# Fitting an antibody to the helices of a Periweissella UPF0342 protein

A helical surface that mixes oily side chains with charged ones poses a chemical problem. Covering nonpolar groups releases water, which helps, but covering a charge is costly unless it finds a new partner. The site on UPF0342 protein EQG49_10970, from Periweissella, is such a surface, and the binder here is an antibody Fv.

Target sequence: MVNIYDTANQLERDLRETDEYKALEEAFGTMKADQESYLVFKEFQNAQIEIQQLMSQGQAPDETKMKEWQEIAAKIEKYPLVQALMAHEQAMDVMMRDINAIVTKPMADLYKN

Starting design: VH: QVQLQESGPGLVKPSETLSLTCTVSGFSIRHAFIHWVRQAPGKGLEWLGVIFMFGFTFYNTPFTSRLTISVDTSKNQFSLKLSSVTAADTAVYYCARGSIDASFHWGQGTLVTVSS VL: EIVLTQSPDFQSVTPKEKVTITCRASQSIGTDLHWYQQKPDQSPKLLIKHASTLHSGIPSRFSGSGSGTDFTLTINSLEAEDAATYYCQQAKSSRSTFGQGTKLEIK

Backbone model:
Amino acid sequence: MVNIYDTANQLERDLRETDEYKALEEAFGTMKADQESYLVFKEFQNAQIEIQQLMSQGQAPDETKMKEWQEIAAKIEKYPLVQALMAHEQAMDVMMRDINAIVTKPMADLYKN
Amino acid sequence: QVQLQESGPGLVKPSETLSLTCTVSGFSIRHAFIHWVRQAPGKGLEWLGVIFMFGFTFYNTPFTSRLTISVDTSKNQFSLKLSSVTAADTAVYYCARGSIDASFHWGQGTLVTVSS
Amino acid sequence: EIVLTQSPDFQSVTPKEKVTITCRASQSIGTDLHWYQQKPDQSPKLLIKHASTLHSGIPSRFSGSGSGTDFTLTINSLEAEDAATYYCQQAKSSRSTFGQGTKLEIK
Repeated sequence: MVNIYDTANQLERDLRETDEYKALEEAFGTMKADQESYLVFKEFQNAQIEIQQLMSQGQAPDETKMKEWQEIAAKIEKYPLVQALMAHEQAMDVMMRDINAIVTKPMADLYKN
Repeated sequence: QVQLQESGPGLVKPSETLSLTCTVSGFSIRHAFIHWVRQAPGKGLEWLGVIFMFGFTFYNTPFTSRLTISVDTSKNQFSLKLSSVTAADTAVYYCARGSIDASFHWGQGTLVTVSS
Repeated sequence: EIVLTQSPDFQSVTPKEKVTITCRASQSIGTDLHWYQQKPDQSPKLLIKHASTLHSGIPSRFSGSGSGTDFTLTINSLEAEDAATYYCQQAKSSRSTFGQGTKLEIK
């Protein structure tokens, strides 16, 4: 008898034990402990939320807004702790893409034929 | 080390779609601004567009109906598609990262020839 | 749209000469102007950023000046390797634009 949700819960536990997740968790803690880095990260996070809201509303930013976001993104280059966090976030994105490909394979196989 | 490398087919037939990729490394693509610029043989630099944060794009006005710029964050790849090409679209195509001072760090460029 | 007009389009020069290239913007861009060198079959190379700041690794014979609408790139004591096409770029707008280029050849 197969309980797919038990497997999903085990996957969640196993993800927390991966080197990728542990590196992300450590990088976040290290970045957050540095007040200047954390403030810059929050500024960038707020810019991301604003972009997502504009996209969800089908809106385009004006030139002034584009320049503001460019300046915030460029500020990250001065903060290695924020850059390190973002590199670990990208590694997690790769892992999640690979997991998603595995999980969706049954449907992909069915429609391939 | 910031690196950008363009790749594509080299030869495209008129009326077809030109498709290029830009593979990047040495910087976080989550906050990067990636520009595309082309240069027809013997001509100057022509800015095509930019993509940034979560795939939002901004195109040069003459290209808005034919140009698509996109990103695949899991592959560290940016893509350019230009539809309905003609001989006038023959050029070296560059991708570039915008720096904090809005100067460009350029890829090597890839030549695309549009010919029957 | 911010249009950049370079002058001259072409100049044939003798080694060791001082060379001056101009870039005029259609509206004020402050000091948000960059200069690039492009040799045949190569991508552009950054020379000067923010009108006057020499990029790391660029020889001191290159200099830039100007603000607002009028900008100048100067090459003191031209060398043979400086034969190239030079472009200005405005960075005031996210819709970046380039001058039409100035080609320098060595006599």

All structures, and all gains, losses and ties, are computed estimates rather than measurements. Each mutant is ranked against the current lead, initially the starting design. Antibody residues are labelled VH or VL, and numbering is sequential along each chain.

## VH F33T and VH R97Q

Combining F33T in CDR-H1 with R97Q in CDR-H3 is computed to be unfavorable. The edits remove an aromatic ring and a positive charge. Neither design can be placed reliably on the target, so contacts cannot say which loss matters.

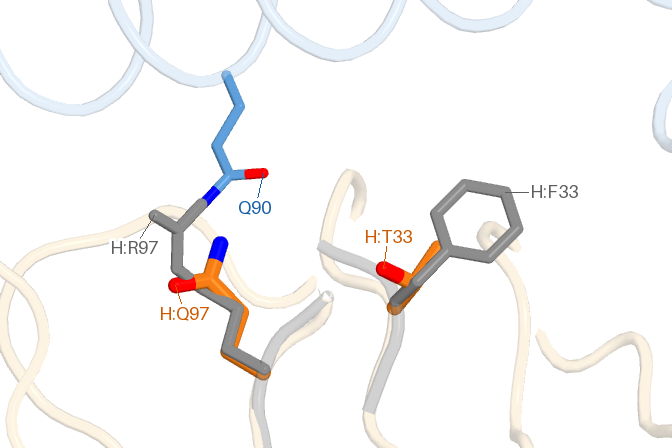
VH F33T and R97Q near target Gln90, with the old binder laid onto the new pose, old side chains gray, new ones orange and target residues blue. These views use one predicted model apiece and draw its polar contacts as dashes; the discussion ignores those that don't recur across predictions.

## VH F58I and VL S94D

F58I in CDR-H2 with S94D in CDR-L3 is also computed to be unfavorable. A ring becomes a branched chain and a small hydroxyl becomes an acid, but the binding geometry remains too uncertain to explain the result.

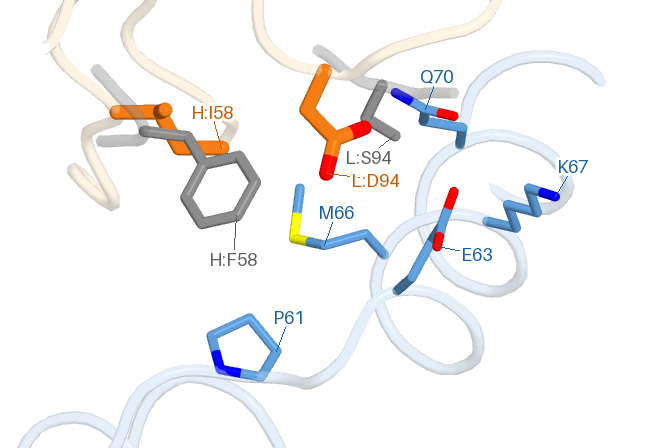
VL S94D and VH F58I with target Pro61, Glu63, Met66, Lys67 and Gln70.

## VH I100P and VL K92D

For I100P in CDR-H3 with K92D in CDR-L3, the computed effect is roughly neutral. Proline restricts the backbone and aspartate reverses a charge, yet no dependable pose emerges. The starting design remains the current lead.

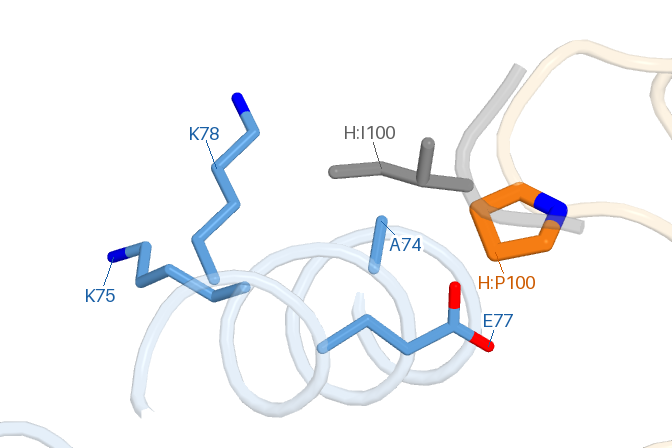
VH I100P with target Ala74, Lys75, Glu77 and Lys78.

## VL S94K

On its own, S94K is computed to be unfavorable. Lysine's length or charge may suit this position less well than serine, though there is still no trustworthy complex to check that against.

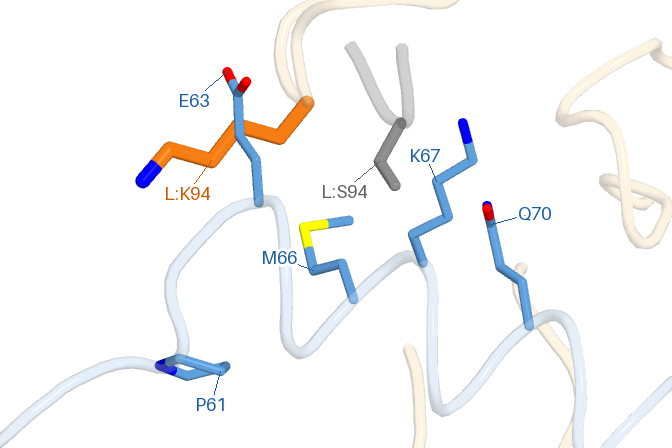
VL S94K with target Glu63, Met66, Lys67 and Gln70.

## VH S28N and VH S103G

S28N in CDR-H1 with S103G in CDR-H3 is computed to be favorable, and this mutant becomes the current lead. The antibody now takes a credible pose, with VH Asn28 resting against target Met86. VH Gly103 makes no lasting contact, so any contribution may come through loop shape. The two effects cannot be separated.

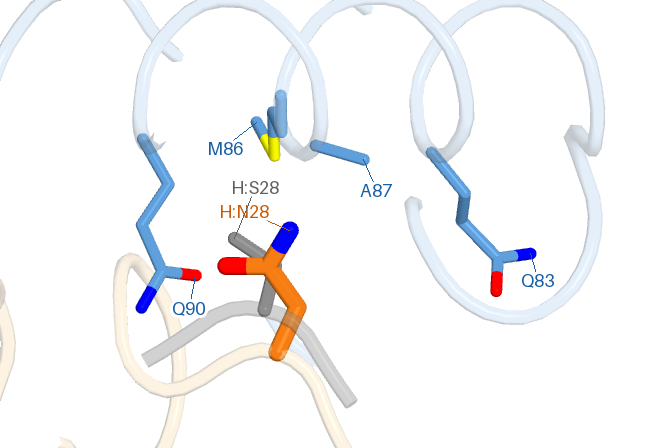
VH S28N with target Gln83, Met86, Ala87 and Gln90.

## VH F58L and VL A91T

Together, F58L and the CDR-L3 edit A91T are computed to be favorable, and both are carried forward. VH Leu58 lies against target Met66 as phenylalanine did, and VL Thr91 keeps the backbone hydrogen bond to target Lys67.

Nearby, VH Phe54 gains target Ala47, while VH Phe52 leaves target Trp69, and VH Met53 and Phe56 leave target Ile51. These shifts do not readily explain the gain.

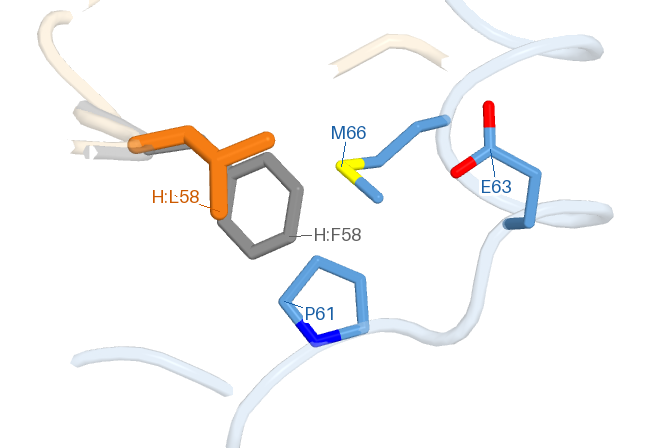
VH F58L with target Pro61, Glu63 and Met66.

## VH I29L

The CDR-H1 edit I29L is computed to be unfavorable. Either isomer only grazes target Gln90, so the effect is probably indirect. VH Thr73 and Ser74, in the framework, lose their hold on target Asp93, and VH Phe54 loses target Ala47. New contacts, including a salt bridge from VH Asp72 to target Arg97, apparently do not compensate.

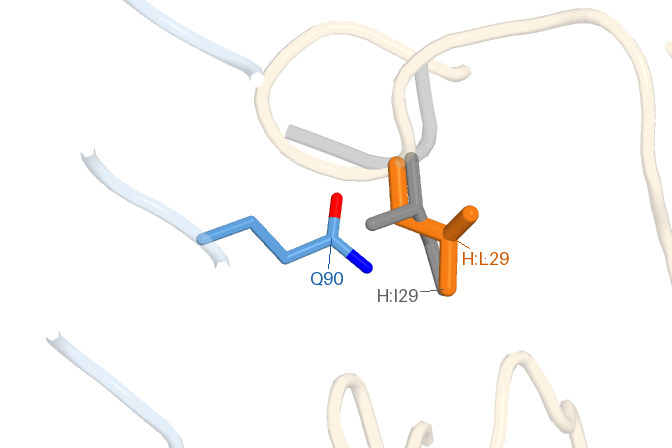
VH I29L beside target Gln90.

## VH F54Y and VL T91D

The mutant with F54Y and T91D is computed to be strongly unfavorable. VH Phe54 nestles among target Phe44, Ala47, Gln48 and Ile51. Tyrosine hydrogen-bonds to that glutamine but keeps only the packing with the isoleucine, suggesting that a hydroxyl fits this largely nonpolar patch poorly.

VL Asp91 retains the backbone bond to target Lys67, while framework contacts with target Gln90 and Asp93 are lost. Either edit could carry the cost.

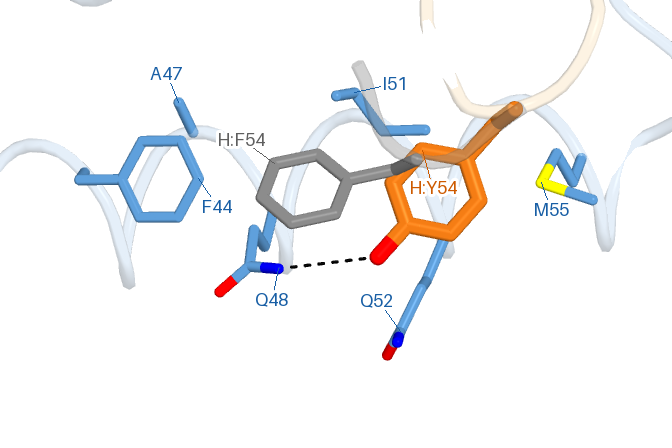
VH F54Y with target Phe44, Ala47, Gln48 and Ile51.

## VH F54E and VL S94F

Pairing F54E with S94F is computed to be strongly unfavorable. VH Glu54 holds none of the ring's contacts, as expected of a charge facing an oily patch. VL Phe94 lies against target Met66 and Gln70 but gives up serine's hydrogen bonds to target Glu63 and Gln70. The salt bridge from VH Arg30 to target Glu89 also disappears.

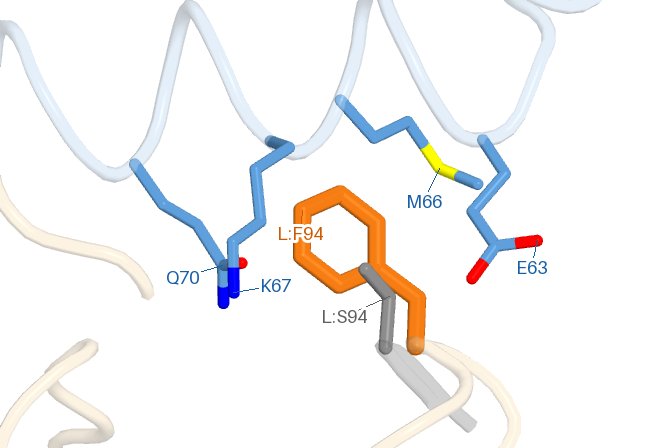
VL S94F with target Glu63, Met66, Lys67 and Gln70.

## VH G55A

Adding a methyl group to CDR-H2 through G55A is computed to be unfavorable. Both residues merely brush target Met55. VH Phe54 loses target Ala47, although its neighbors gain packing. Glycine may permit a backbone turn that alanine strains.

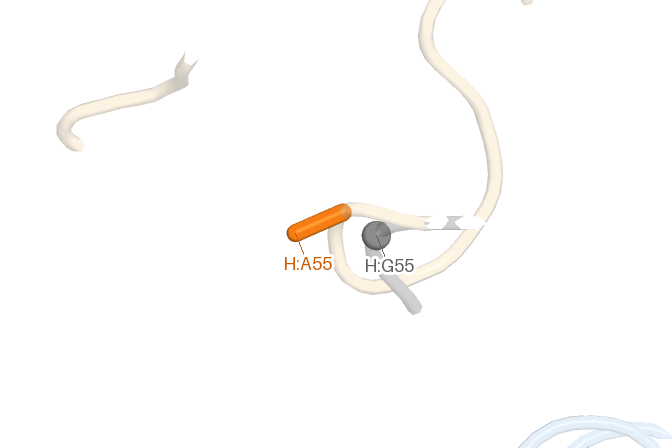
VH G55A, with no target residue close enough to be drawn.

## VH S99R

S99R in CDR-H3 is computed to be favorable and joins the current lead. Serine has no persistent partner, whereas arginine just reaches target Glu77. VH Phe52 also regains target Trp69, and VH Met53 regains target Ile51. Attraction between opposite charges, the restored packing, or both may account for the gain.

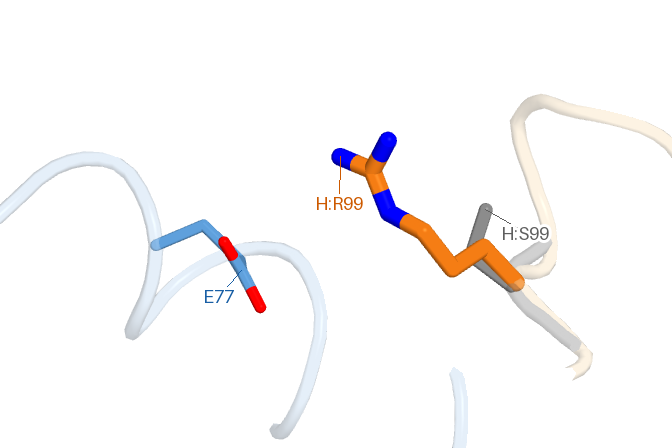
VH S99R beside target Glu77.

## VH F52P

F52P alone is computed to be strongly unfavorable. VH Phe52 spans target Met66 and Trp69, but proline reaches only the methionine. VH Phe56 also loses target Trp69, and VH Met53 loses target Ile51. Proline probably reshapes the loop as well as removing a broad packing surface.

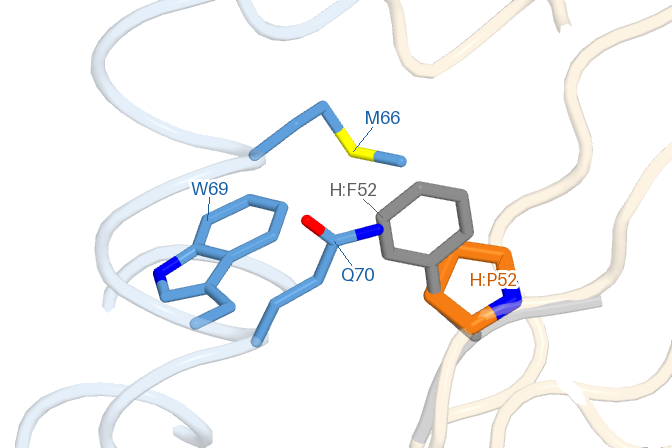
VH F52P with target Met66, Trp69 and Gln70.

## VH I29P and VH I100Q

The computed effect of I29P with I100Q is unfavorable. VH Ile100 covers target Gln70 and Glu71, while glutamine keeps only the latter. VH Pro29 stays at the fringe of target Gln90, but neighboring VH Arg30 loses target Met86. VH Lys75 also approaches target Arg97, so repulsion may add to the lost packing.

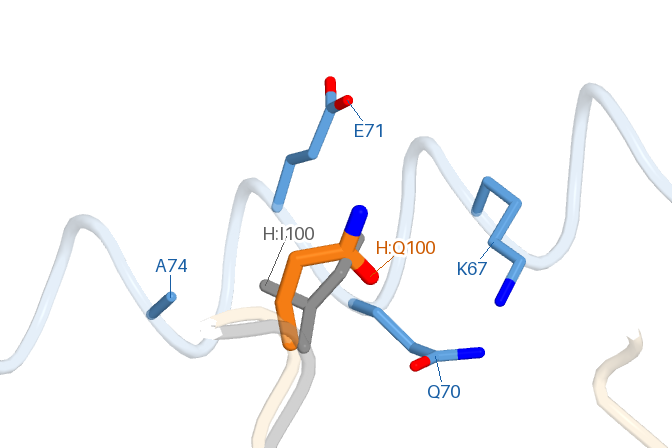
VH I100Q with target Lys67, Gln70, Glu71 and Ala74.

## VH I100K and VL S94F

I100K with S94F is computed to be unfavorable. VH Lys100 keeps isoleucine's contacts, reaches target Ala74 and forms a salt bridge with target Glu71. VL Phe94, however, trades hydrogen bonds to target Glu63 for more packing, and VL Thr91 loses its backbone bond to target Lys67. Those polar losses plausibly outweigh the new bridge, though neither edit is tested alone.

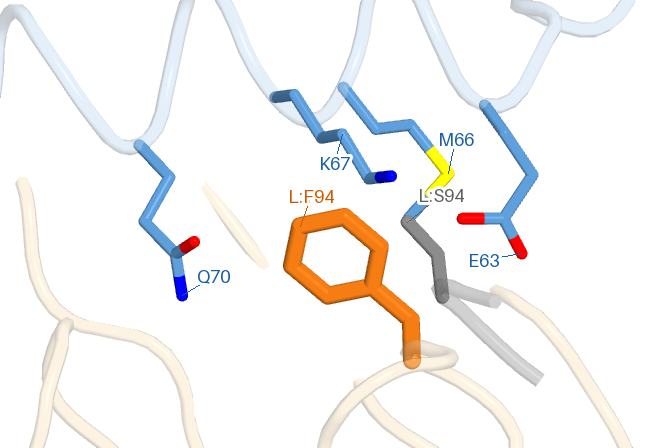
VL S94F among target Glu63, Met66, Lys67 and Gln70.

## VH F52E and VH F56L

Replacing two CDR-H2 rings through F52E and F56L is computed to be strongly unfavorable. VH Glu52 leaves target Met66 and Trp69 for Ile51. VH Leu56 keeps target Met55, Pro61 and Trp69 and adds target Ile51 and Leu54. A charge amid nonpolar residues seems the likelier problem, although framework contacts with target Asp93 and Val94 also vanish.

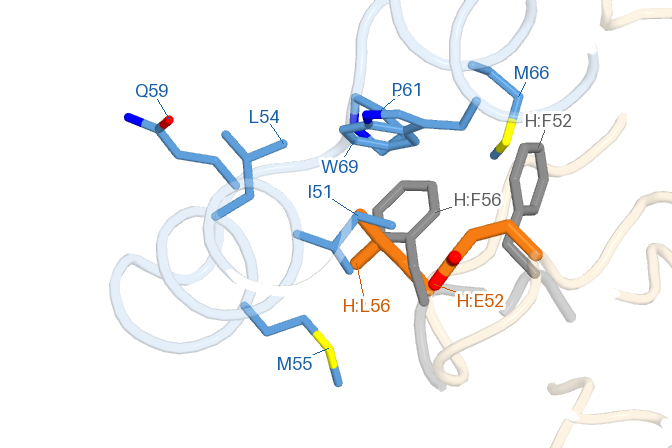
VH F56L and F52E with target Ile51, Leu54, Met55, Pro61, Met66 and Trp69.

## What this target wants from a binder

The best design overall carries VH S28N, F58L, S99R and S103G with VL A91T. It ranks far above the start, and its interface is predicted with moderate confidence.

Final design: VH: QVQLQESGPGLVKPSETLSLTCTVSGFNIRHAFIHWVRQAPGKGLEWLGVIFMFGFTLYNTPFTSRLTISVDTSKNQFSLKLSSVTAADTAVYYCARGRIDAGFHWGQGTLVTVSS VL: EIVLTQSPDFQSVTPKEKVTITCRASQSIGTDLHWYQQKPDQSPKLLIKHASTLHSGIPSRFSGSGSGTDFTLTINSLEAEDAATYYCQQTKSSRSTFGQGTKLEIK

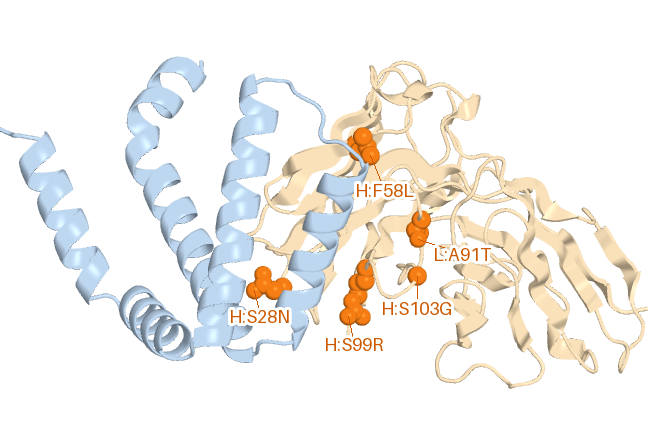
The whole final complex, with the target pale blue, the binder pale orange and side chains that differ from the start as orange spheres.

The predictions favor a nonpolar, largely aromatic center. VH Phe33, Phe52, Met53 and Phe56 gather around target Trp69, VH Phe54 covers the patch at target Phe44 and Ile51, and VH Leu58 suffices against target Met66. VH Asn28 and His31 extend the packing to target Met86, and VH Ile100 to target Gln70 and Glu71.

Around that center, they favor positive side chains near target acids: VH Arg30 at target Glu89 and Asp93, and VH Arg97 and, more loosely, Arg99 at target Glu77. Small polar residues supply hydrogen bonds, from VL Ser94 to target Glu63 and from VH Thr73, Ser74 and Asn76 to target Gln90, Asp93 and Arg97. The CDR-L3 backbone holds target Lys67.

Single edits argue against proline at VH 52, leucine at VH 29, alanine at VH 55 and lysine at VL 94. Paired edits argue, less directly, against acids at VH 52 or 54, tyrosine at VH 54, and an acid or ring at VL 94. Overall, the predictions favor keeping the central rings and the surrounding hydrogen bonds over trading them for new contacts.